# Fitting a minibinder to Arcobacter phospholipase D

How do you grip a surface where greasy side chains sit right beside charged ones? This site on Arcobacter phospholipase D mixes leucines and valines with lysines, aspartates and serines, and a 64-residue minibinder has to accommodate them all. Every structure and binding effect here is computed rather than measured.

Target, possibly one domain of the enzyme: MSKIFLVLFLLFSSSFASSKIYFLPKDAKIASEKIVLLIDNAKSSIDISMYNLSYNKLIDSLKRASKRGVIISLYLDKSKFKKSDKINNLVKNNGIKYKVLEKKNHLKLALFDKSIAVFGSANWTKESFGDNLEIIYMTDEHKDINQINEIFNSLEKNY

Starting binder: DDDDFDDDDFDDPEEMAYAKRLLRRVGPDIFDFLVVRGFTLKEIIAQAEAYLAAADDDDRRRRR

Backbone model:
């Protein structure tokens, strides 16, 4: 396909929303790479509700985003926050906004620039990506994004 | 100790760095298209290169 037809195809296709499912551990490499791409290209905001967060490549990308001035808001599980030096170091030493929820927070949900969402069964841990059977869903479908924005509003206001 | 094993997760960290540089240049609509869909990293790179080359070609024509 010529470069001109490829570019025209990309322009037409970019107006349509899409979604993709990743099955772990088979898709662990590309799923983690795409999450790093989403974090490193974020311009304004990253909202994350995460039960367990210890995967260094994802943590390192969040630190980079904060240094760029991206507003990162984490919603954390109380018991994991108490026990995890990694989570505490991340939020206390890197200018990241966080809220420790009173209700058990078992979500694995991220929203990038209010426009692309990633969620599923996988904690952001090396074990969840490499050892467990997990699904990760990635989408920019406006209907889903609207519902996910409302979830984050509720986590902030009601929990 | 938990930092030492991140290199095991990537086949080619230079390829990731290159993809990031390209994706910063394509703008948000092309970024969303390339990343949210089921493209591999190599496919993302190839499509971003083709997009940017076409944009550069247009710039050269306008200078004539």
């Amino acid at each position: 396909m010529s470069k001109i037809f490829l570019v025209l195809f990309l322009l037409f296709s970019s107006s349509f929303a899409s979604s993709k499912i990743y099955f772990l551990p088979k898709d662990a490499k590309i799923a983690s790479e795409k999450i790093v791409l989403l974090i490193d290209n974020a311009k304004s905001s990253i909202d994350i509700s995460m039960y367990n967060l210890s995967y260094n490549k994802l943590i390192d990308s969040l630190k980079r985003a904060s240094k760029r001035g991206v507003i990162i808001s984490l919603y954390l599980d109380k018991s994991k926050f108490k026990k995890s030096d990694k989570i505490n170091n991340l939020v206390k030493n890197n200018g990241i906004k966080y809220k420790v929820l009173e209700k058990k927070n078992h979500l694995k949900l991220a929203l990038f620039d209010k426009s692309i969402a990633v969620f599923g069964s996988a904690n952001w841990t090396k074990e969840s990506f490499g050892d467990n059977l997990e699904i990760i869903y990635m989408t920019d479908e406006h209907k889903d994004i609207n519902q996910i924005n409302e979830i984050f509003n509720s986590l902030e206001k009601n929990y | 100790d938990d930092d030492d094993f991140d290199d095991d997760d990537f086949d080619d960290p230079e390829e990731m760095a290159y993809a990031k540089r390209l994706l910063r240049r394509v703008g948000p609509d092309i970024f969303d298209f390339l990343v949210v869909r089921g493209f591999t990293l190599k496919e993302i790179i190839a499509q971003a290169e083709a997009y940017l080359a076409a944009a550069d070609d247009d710039d050269r024509r306008r200078r004539r």

Each mutant is built on the current lead, the best design so far, and compared with it. Edited residues belong to the binder, and the partners they touch belong to the target.

## 1. M16L

Met16, in the binder's first helix, rests against target Glu33, Val36 and Leu37. Is M16L a better binder, a worse one, or equivalent?

Result: Equivalent, as predicted by the modelling, so the starting design stays. Leucine reaches the same residues, suggesting that either hydrophobic side chain serves here.

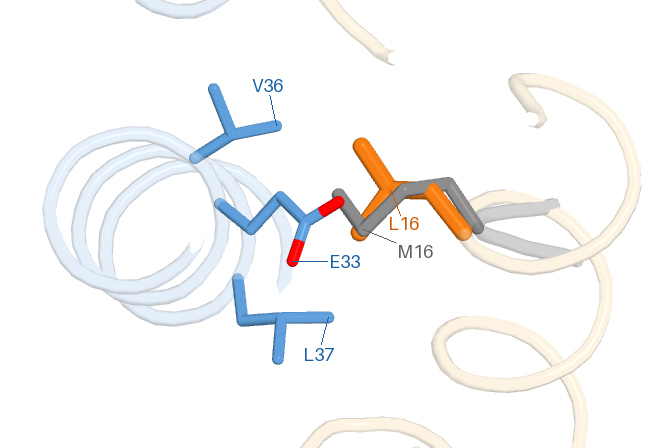
M16L beside target Glu33, Val36 and Leu37, with the old side chain gray, the new one orange and target residues blue. Each close-up shows one of several predicted models, with close polar atoms joined by dashes; the description keeps to bonds found in a majority of the models.

## 2. F33Y/A54V

Phe33 in helix 2 touches target Leu10, Ser13 and Ser14, while Ala54 in helix 3 touches Val7. What verdict would you give F33Y/A54V?

Result: Favourable; predicted binding goes up, and this becomes the current lead. Tyr33 keeps the same partners, and Val54 adds target Lys3. A hydroxyl may suit the serines and valine may cover more of the target helix, but neither edit is tested alone.

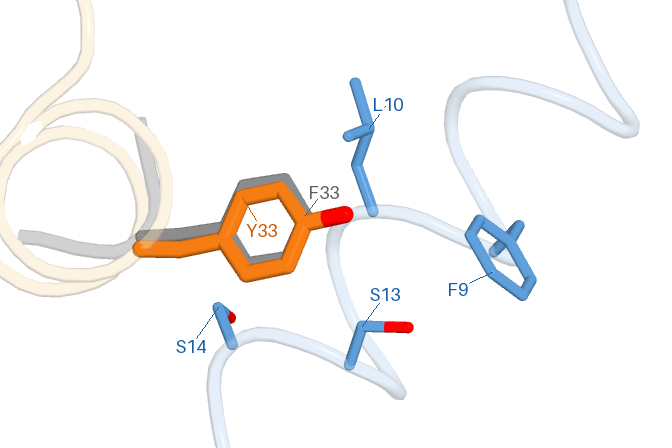
F33Y beside target Leu10, Ser13 and Ser14.

## 3. D9S/V36F

Both positions lie in loops. Asp9 grazes target Lys57, and binder Val36 nestles among Ser18, Ile116, Met138, Thr139 and Asp140. Does D9S/V36F retain less affinity than the current lead?

Result: No, predicted affinity is about the same, and neither edit is kept. Ser9 hydrogen-bonds to Lys57, while Phe36 keeps valine's partners and adds a backbone bond to Lys34. Losses elsewhere, including binder Phe31's contact with Ile116, may offset these gains.

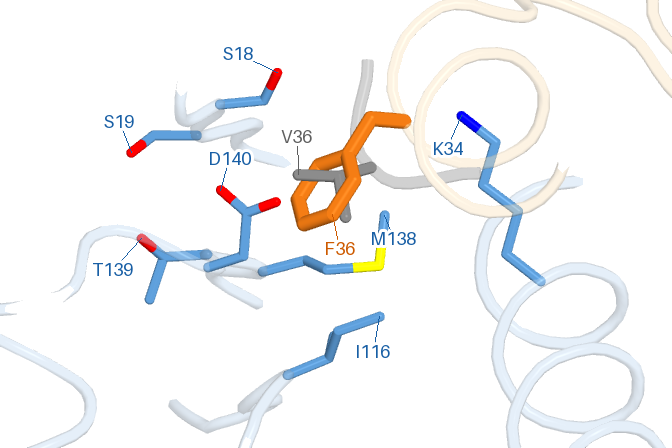
V36F among target Ser18, Ile116, Met138, Thr139 and Asp140.

## 4. D3Q/I30Y

Loop residue Asp3 brushes target Asn56, and Ile30 in helix 2 lies against Leu10 and Leu11. Is D3Q/I30Y better, worse, or equivalent?

Result: A worse predicted binder. Gln3 has no stable partner, and Tyr30 leaves both leucines and only skims Ser14. Binder Tyr33 also loses Leu10, so disrupted hydrophobic packing is a plausible cause.

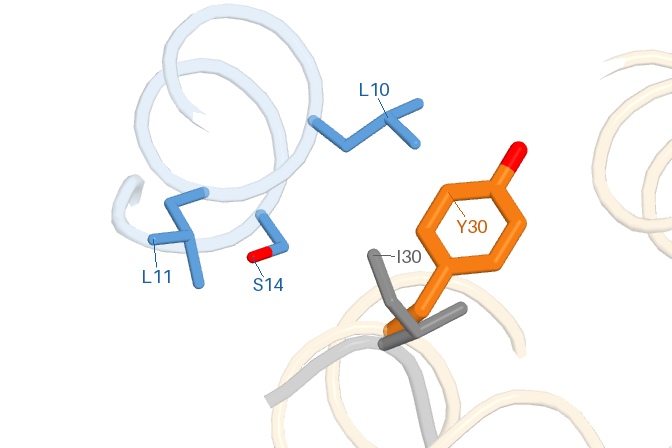
I30Y beside target Leu10, Leu11 and Ser14.

## 5. V54I

Val54 in helix 3 meets target Lys3 and Val7. What is your verdict on V54I?

Result: Neutral; computed binding is flat, and valine stays. Isoleucine touches the same residues, so its extra carbon appears to add little.

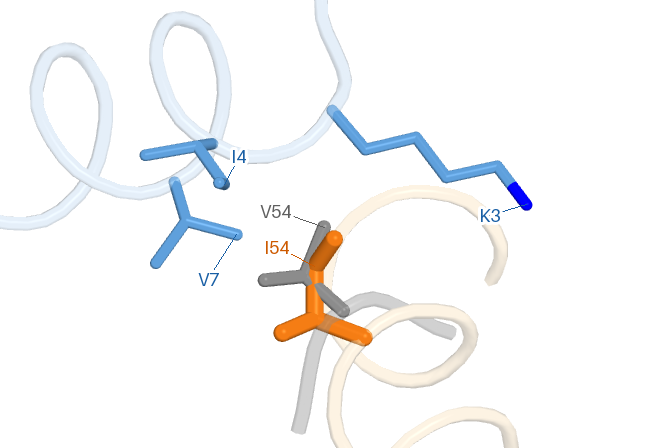
V54I beside target Lys3, Ile4 and Val7.

## 6. D29N/Y51M

Asp29 in helix 2 just reaches target Ser14, while Tyr51 in helix 3 covers Val7, Leu10 and Leu11. Does D29N/Y51M retain less affinity?

Result: Yes, far less is predicted, and the mutant cannot be placed reliably on the target. Methionine may be a poor substitute for a broad ring on that hydrophobic patch, though D29N could contribute.

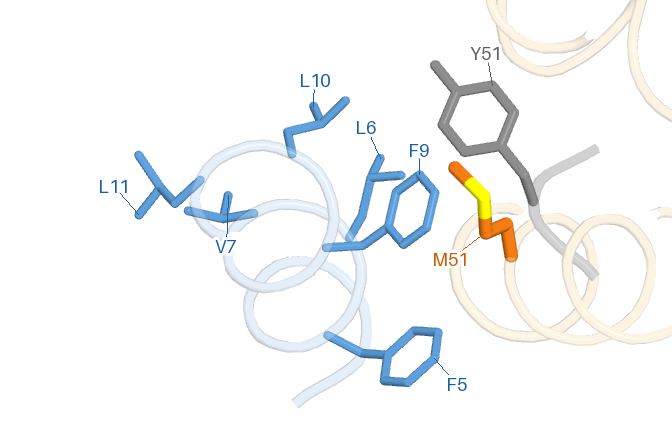
Y51M beside target Val7, Leu10 and Leu11.

## 7. D4E/F31D

Loop residue Asp4 lightly touches target Asn56 and Lys126. Phe31 in helix 2 presses against Leu38, Asn41 and Ile116. Is D4E/F31D better, worse, or equivalent?

Result: A far worse predicted binder, with no dependable bound structure. D4E is conservative, so suspicion falls on F31D, which would put a water-loving carboxylate against hydrocarbon.

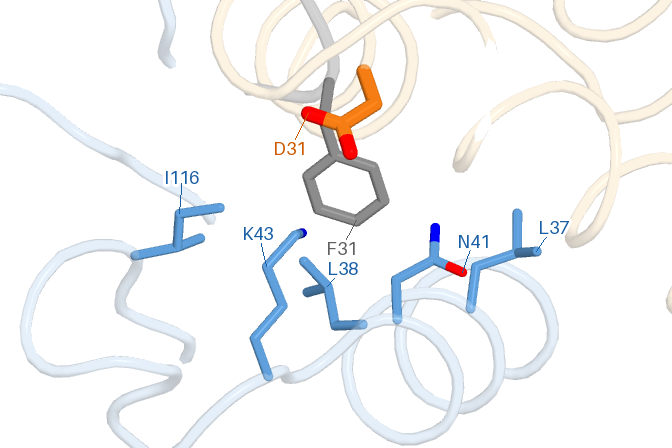
F31D beside target Leu38, Asn41 and Ile116.

## 8. D2S/V36Y

Loop residue Asp2 has no lasting partner, while binder Val36 sits against target Ser18, Ile116 and the stretch from Met138 to Asp140. How would you judge D2S/V36Y?

Result: Unfavourable; modelled binding drops sharply, leaving the contacts uncertain. Phenylalanine is tolerated here in mutant 3, so tyrosine's hydroxyl is a likelier problem than its ring. An effect of D2S cannot be excluded.

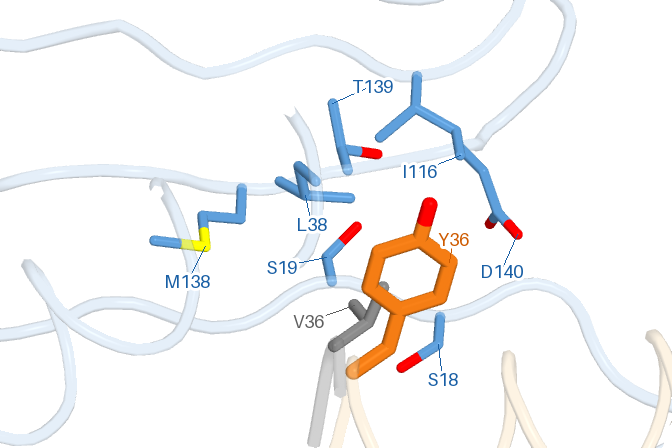
V36Y among target Ser18, Leu38, Ile116 and Met138.

## 9. D11K/V35Q

Loop residue Asp11 forms a salt bridge with target Lys29 and lies near Glu33. Val35 in helix 2 touches Leu38 and makes a backbone hydrogen bond to Lys34. Does D11K/V35Q retain less affinity?

Result: Yes, predicted affinity falls steeply, and no convincing complex emerges. Either edit could be responsible: one reverses a charge in a salt bridge, and the other brings a polar amide to a leucine.

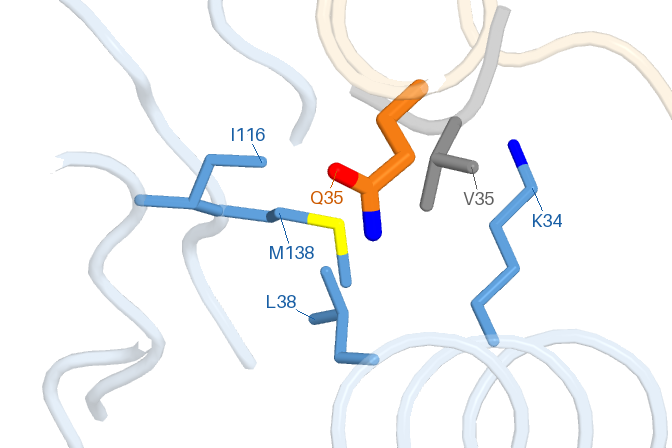
V35Q, laid onto the earlier design's pose, near target Lys34 and Leu38.

## 10. R37H

Loop residue Arg37 hydrogen-bonds to the backbone of target Ser13 and Phe16, leans on Ser18 and makes a backbone bond to Lys34. Is R37H better, worse, or equivalent?

Result: Worse in the prediction. His37 keeps Ser18 and Lys34 but loses the bonds to Ser13 and Phe16. Histidine probably lacks the reach of arginine, whose long side chain ends in hydrogen-bond donors.

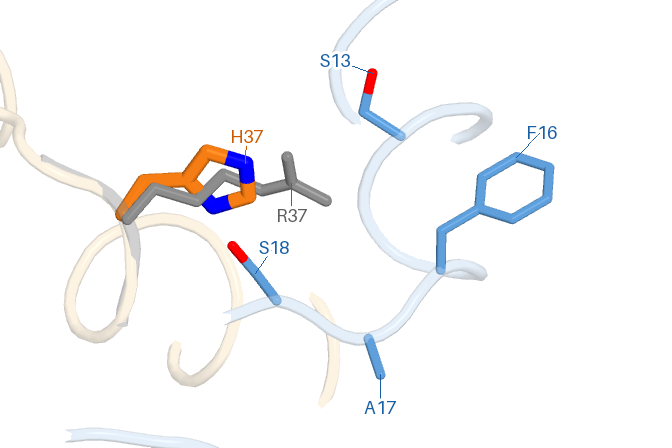
R37H beside target Ser13, Phe16, Ala17 and Ser18.

## 11. G38S/Q47D

Loop residue Gly38 skims target Lys20 and Lys34, and Gln47 in helix 3 grazes Leu10. What verdict does G38S/Q47D earn?

Result: Unfavourable; predicted binding goes down. Ser38 gains a backbone bond to Lys34, but binder Val36 loses Thr139 and Asp140, and binder Arg37 loses Ser13. The loop may have shifted, or Asp47's charge may sit poorly near target Leu6 and Leu10.

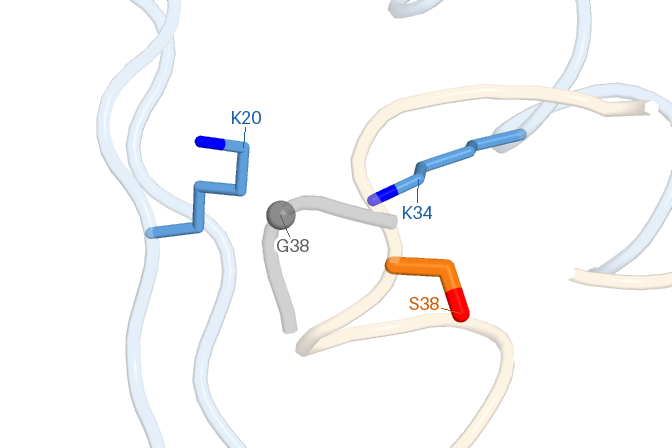
G38S beside target Lys20 and Lys34.

## 12. M16L/V36S

Binder Met16 touches target Glu33, Val36 and Leu37, while the binder's own Val36 occupies the patch around Ile116 and Met138. Does M16L/V36S retain less affinity?

Result: Yes, much less is expected, and the binder's placement is unresolved. M16L alone is neutral in the starting design, which points to V36S. Small, polar serine probably cannot replace valine's packing.

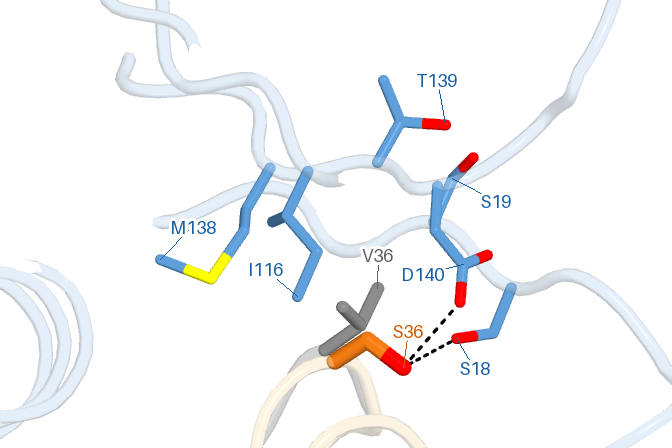
V36S among target Ser18, Ile116, Met138 and Asp140.

## 13. D8Q/V35D

Loop residue Asp8 makes no consistent contact, whereas Val35 engages target Lys34 and Leu38. Is D8Q/V35D better, worse, or equivalent?

Result: A far worse binder by prediction, with no trustworthy contacts to inspect. Burying a charge against Leu38 is the likely cost, although V35D is not tested alone.

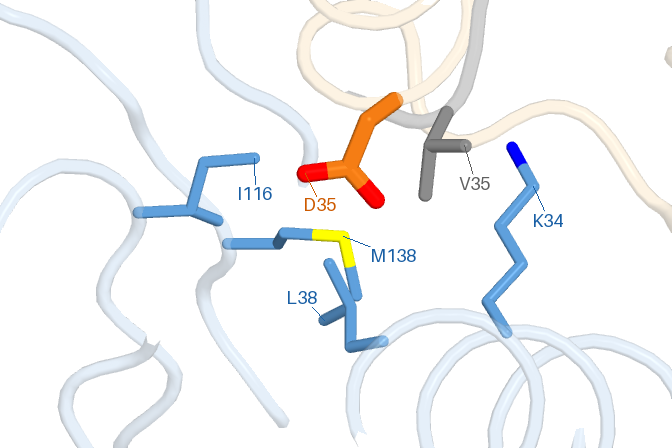
V35D, overlaid on the earlier design's pose, near target Lys34 and Leu38.

## 14. V35G/V36H

Together, these binder valines cover a surface that includes target Leu38, Ile116 and Met138. What is your verdict on V35G/V36H?

Result: Unfavourable; computed binding falls a long way, and no clear binding mode remains. Glycine removes a side chain and may loosen helix 2, while histidine adds polarity. Either could undermine the packing.

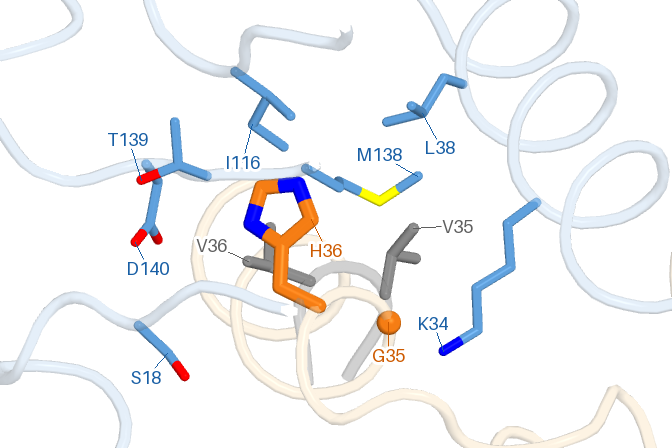
V35G/V36H, laid onto the earlier design's pose, near target Leu38, Ile116 and Met138.

## 15. L23Y

Leu23 in helix 1 rests on target Leu37. Does L23Y retain less affinity than the current lead?

Result: Yes, this single edit leaves far less predicted affinity. There is no reliable complex to show why, but a larger, rigid ring may not fit where the two leucines meet.

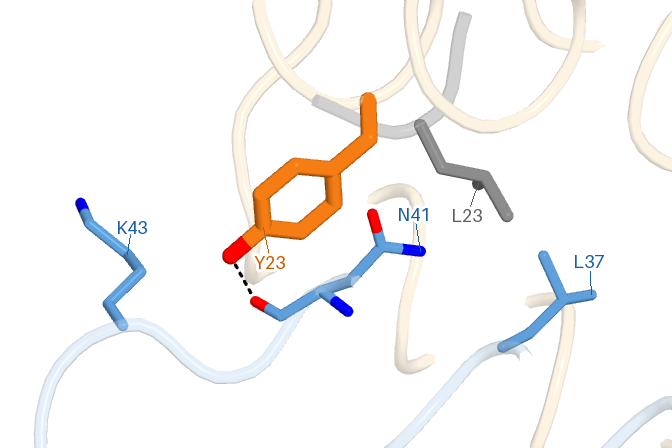
L23Y beside target Leu37, Asn41 and Lys43.

## 16. D32S

Asp32 in helix 2 touches target Ile116 and lies close to Asp140. Is D32S better, worse, or equivalent?

Result: A better predicted binder, which becomes the current lead. Ser32 keeps Ile116 and hydrogen-bonds to Asp140. The gain probably comes from replacing repulsion between two carboxylates with a favourable bond.

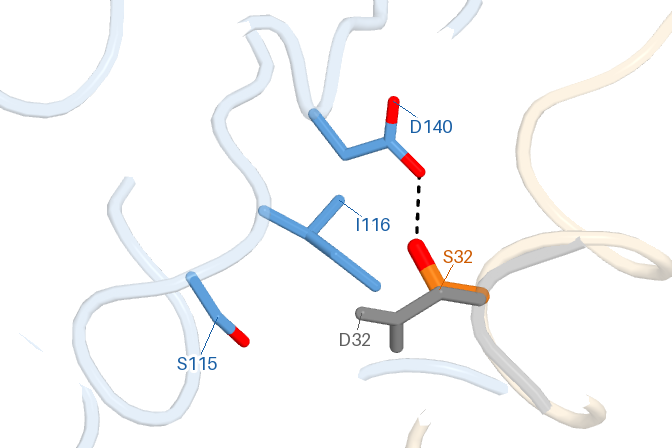
D32S beside target Ser115, Ile116 and Asp140.

## 17. F31Y/T40N

Phe31 contacts target Leu38, Asn41 and Ile116, while loop residue Thr40 has no regular partner. How would you judge F31Y/T40N?

Result: Unfavourable; modelled binding goes down. Tyr31 loses Leu38, Asn40 only brushes target Ile30, and binder Arg37 loses its bonds to Ser13 and Phe16. The added hydroxyl may displace the ring, and new contacts from binder Phe5 apparently do not compensate.

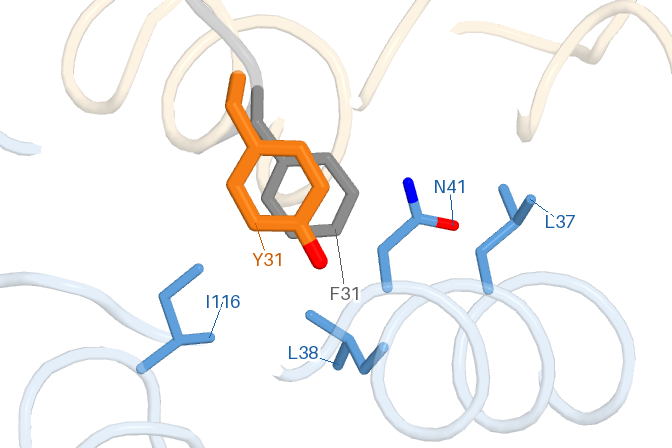
F31Y beside target Leu37, Leu38, Asn41 and Ile116.

## 18. K20T/V35M

Binder Lys20 in helix 1 forms a salt bridge with target Asp40 and a backbone bond to Asn41, and lies near positively charged Arg64. Val35 touches Lys34 and Leu38. Does K20T/V35M retain less affinity?

Result: No, it is predicted to hold more, and becomes the current lead. Met35 spans Leu37 and Leu38 and keeps the backbone bond to Lys34. Thr20 gives up the salt bridge and makes only glancing contact, while binder Arg24 picks up a bond to Asn41. Wider hydrophobic coverage, relief from Arg64, or both could explain the gain.

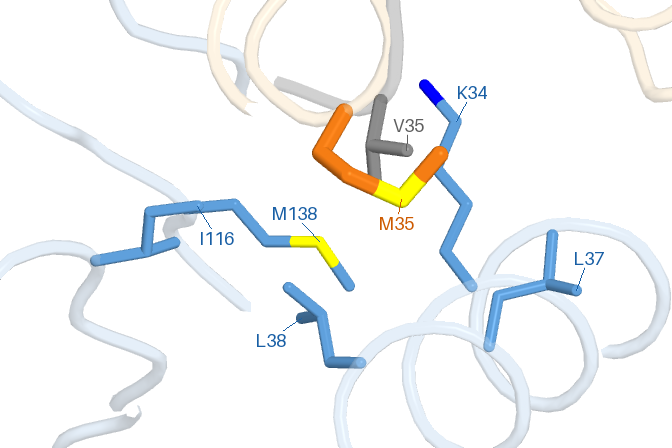
V35M beside target Lys34, Leu37 and Leu38.

## 19. F31L/L41E

Phe31 lies against target Leu38, Asn41 and Ile116, and Leu41 in helix 3 touches Glu33. Is F31L/L41E better, worse, or equivalent?

Result: Far worse in the prediction, with no well-defined complex. Leucine may underfill the ring's space, and Glu41 could be repelled by target Glu33. The two effects cannot be separated.

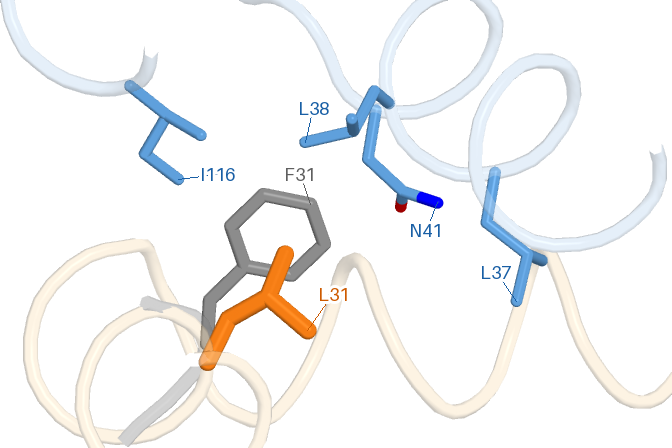
F31L, overlaid on the earlier design's pose, near target Leu38, Asn41 and Ile116.

## The final design

The best design is mutant 18, which carries K20T/D32S/F33Y/V35M/A54V. It is predicted to bind far better than the start, and its interface is modelled with confidence.

Final binder: DDDDFDDDDFDDPEEMAYATRLLRRVGPDIFSYLMVRGFTLKEIIAQAEAYLAVADDDDRRRRR

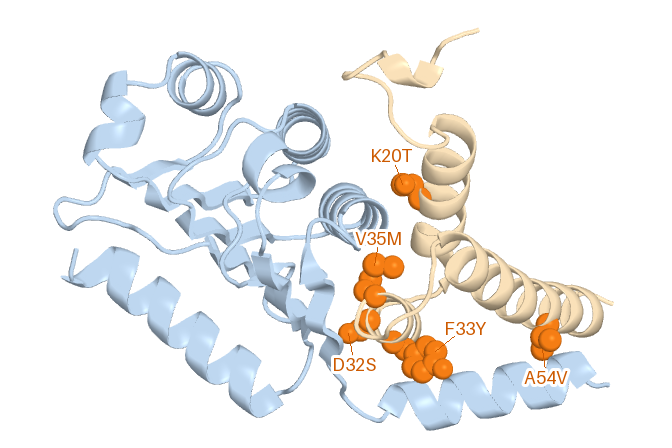
The final complex, with the target pale blue, the binder pale orange and side chains that differ from the start as orange spheres.

## What this target wants from a binder

The predictions favour a hydrophobic centre, with binder Leu23, Phe31 and Met35 covering target Leu37, Leu38 and Ile116. Binder position 35 suits valine or methionine, and position 36 valine or phenylalanine. Every mutant with a polar side chain at either position fares far worse, though each carries a second edit. Along the target's N-terminal helix, the favoured binder residues are Ile30, Tyr33, Tyr51 and valine or isoleucine at 54.

Around this packing, the predictions favour polar groups with specific partners: binder Ser32 for target Asp140, and the long Arg37 for the target backbone at Phe16. They argue against an acid facing Asp140 and, less directly, Glu33. They also caution against treating tyrosine as a general replacement for hydrophobic residues. It belongs to an improved mutant at binder position 33, beside target serines, but mutants that place it at 23, 30, 31 or 36 all lose predicted binding.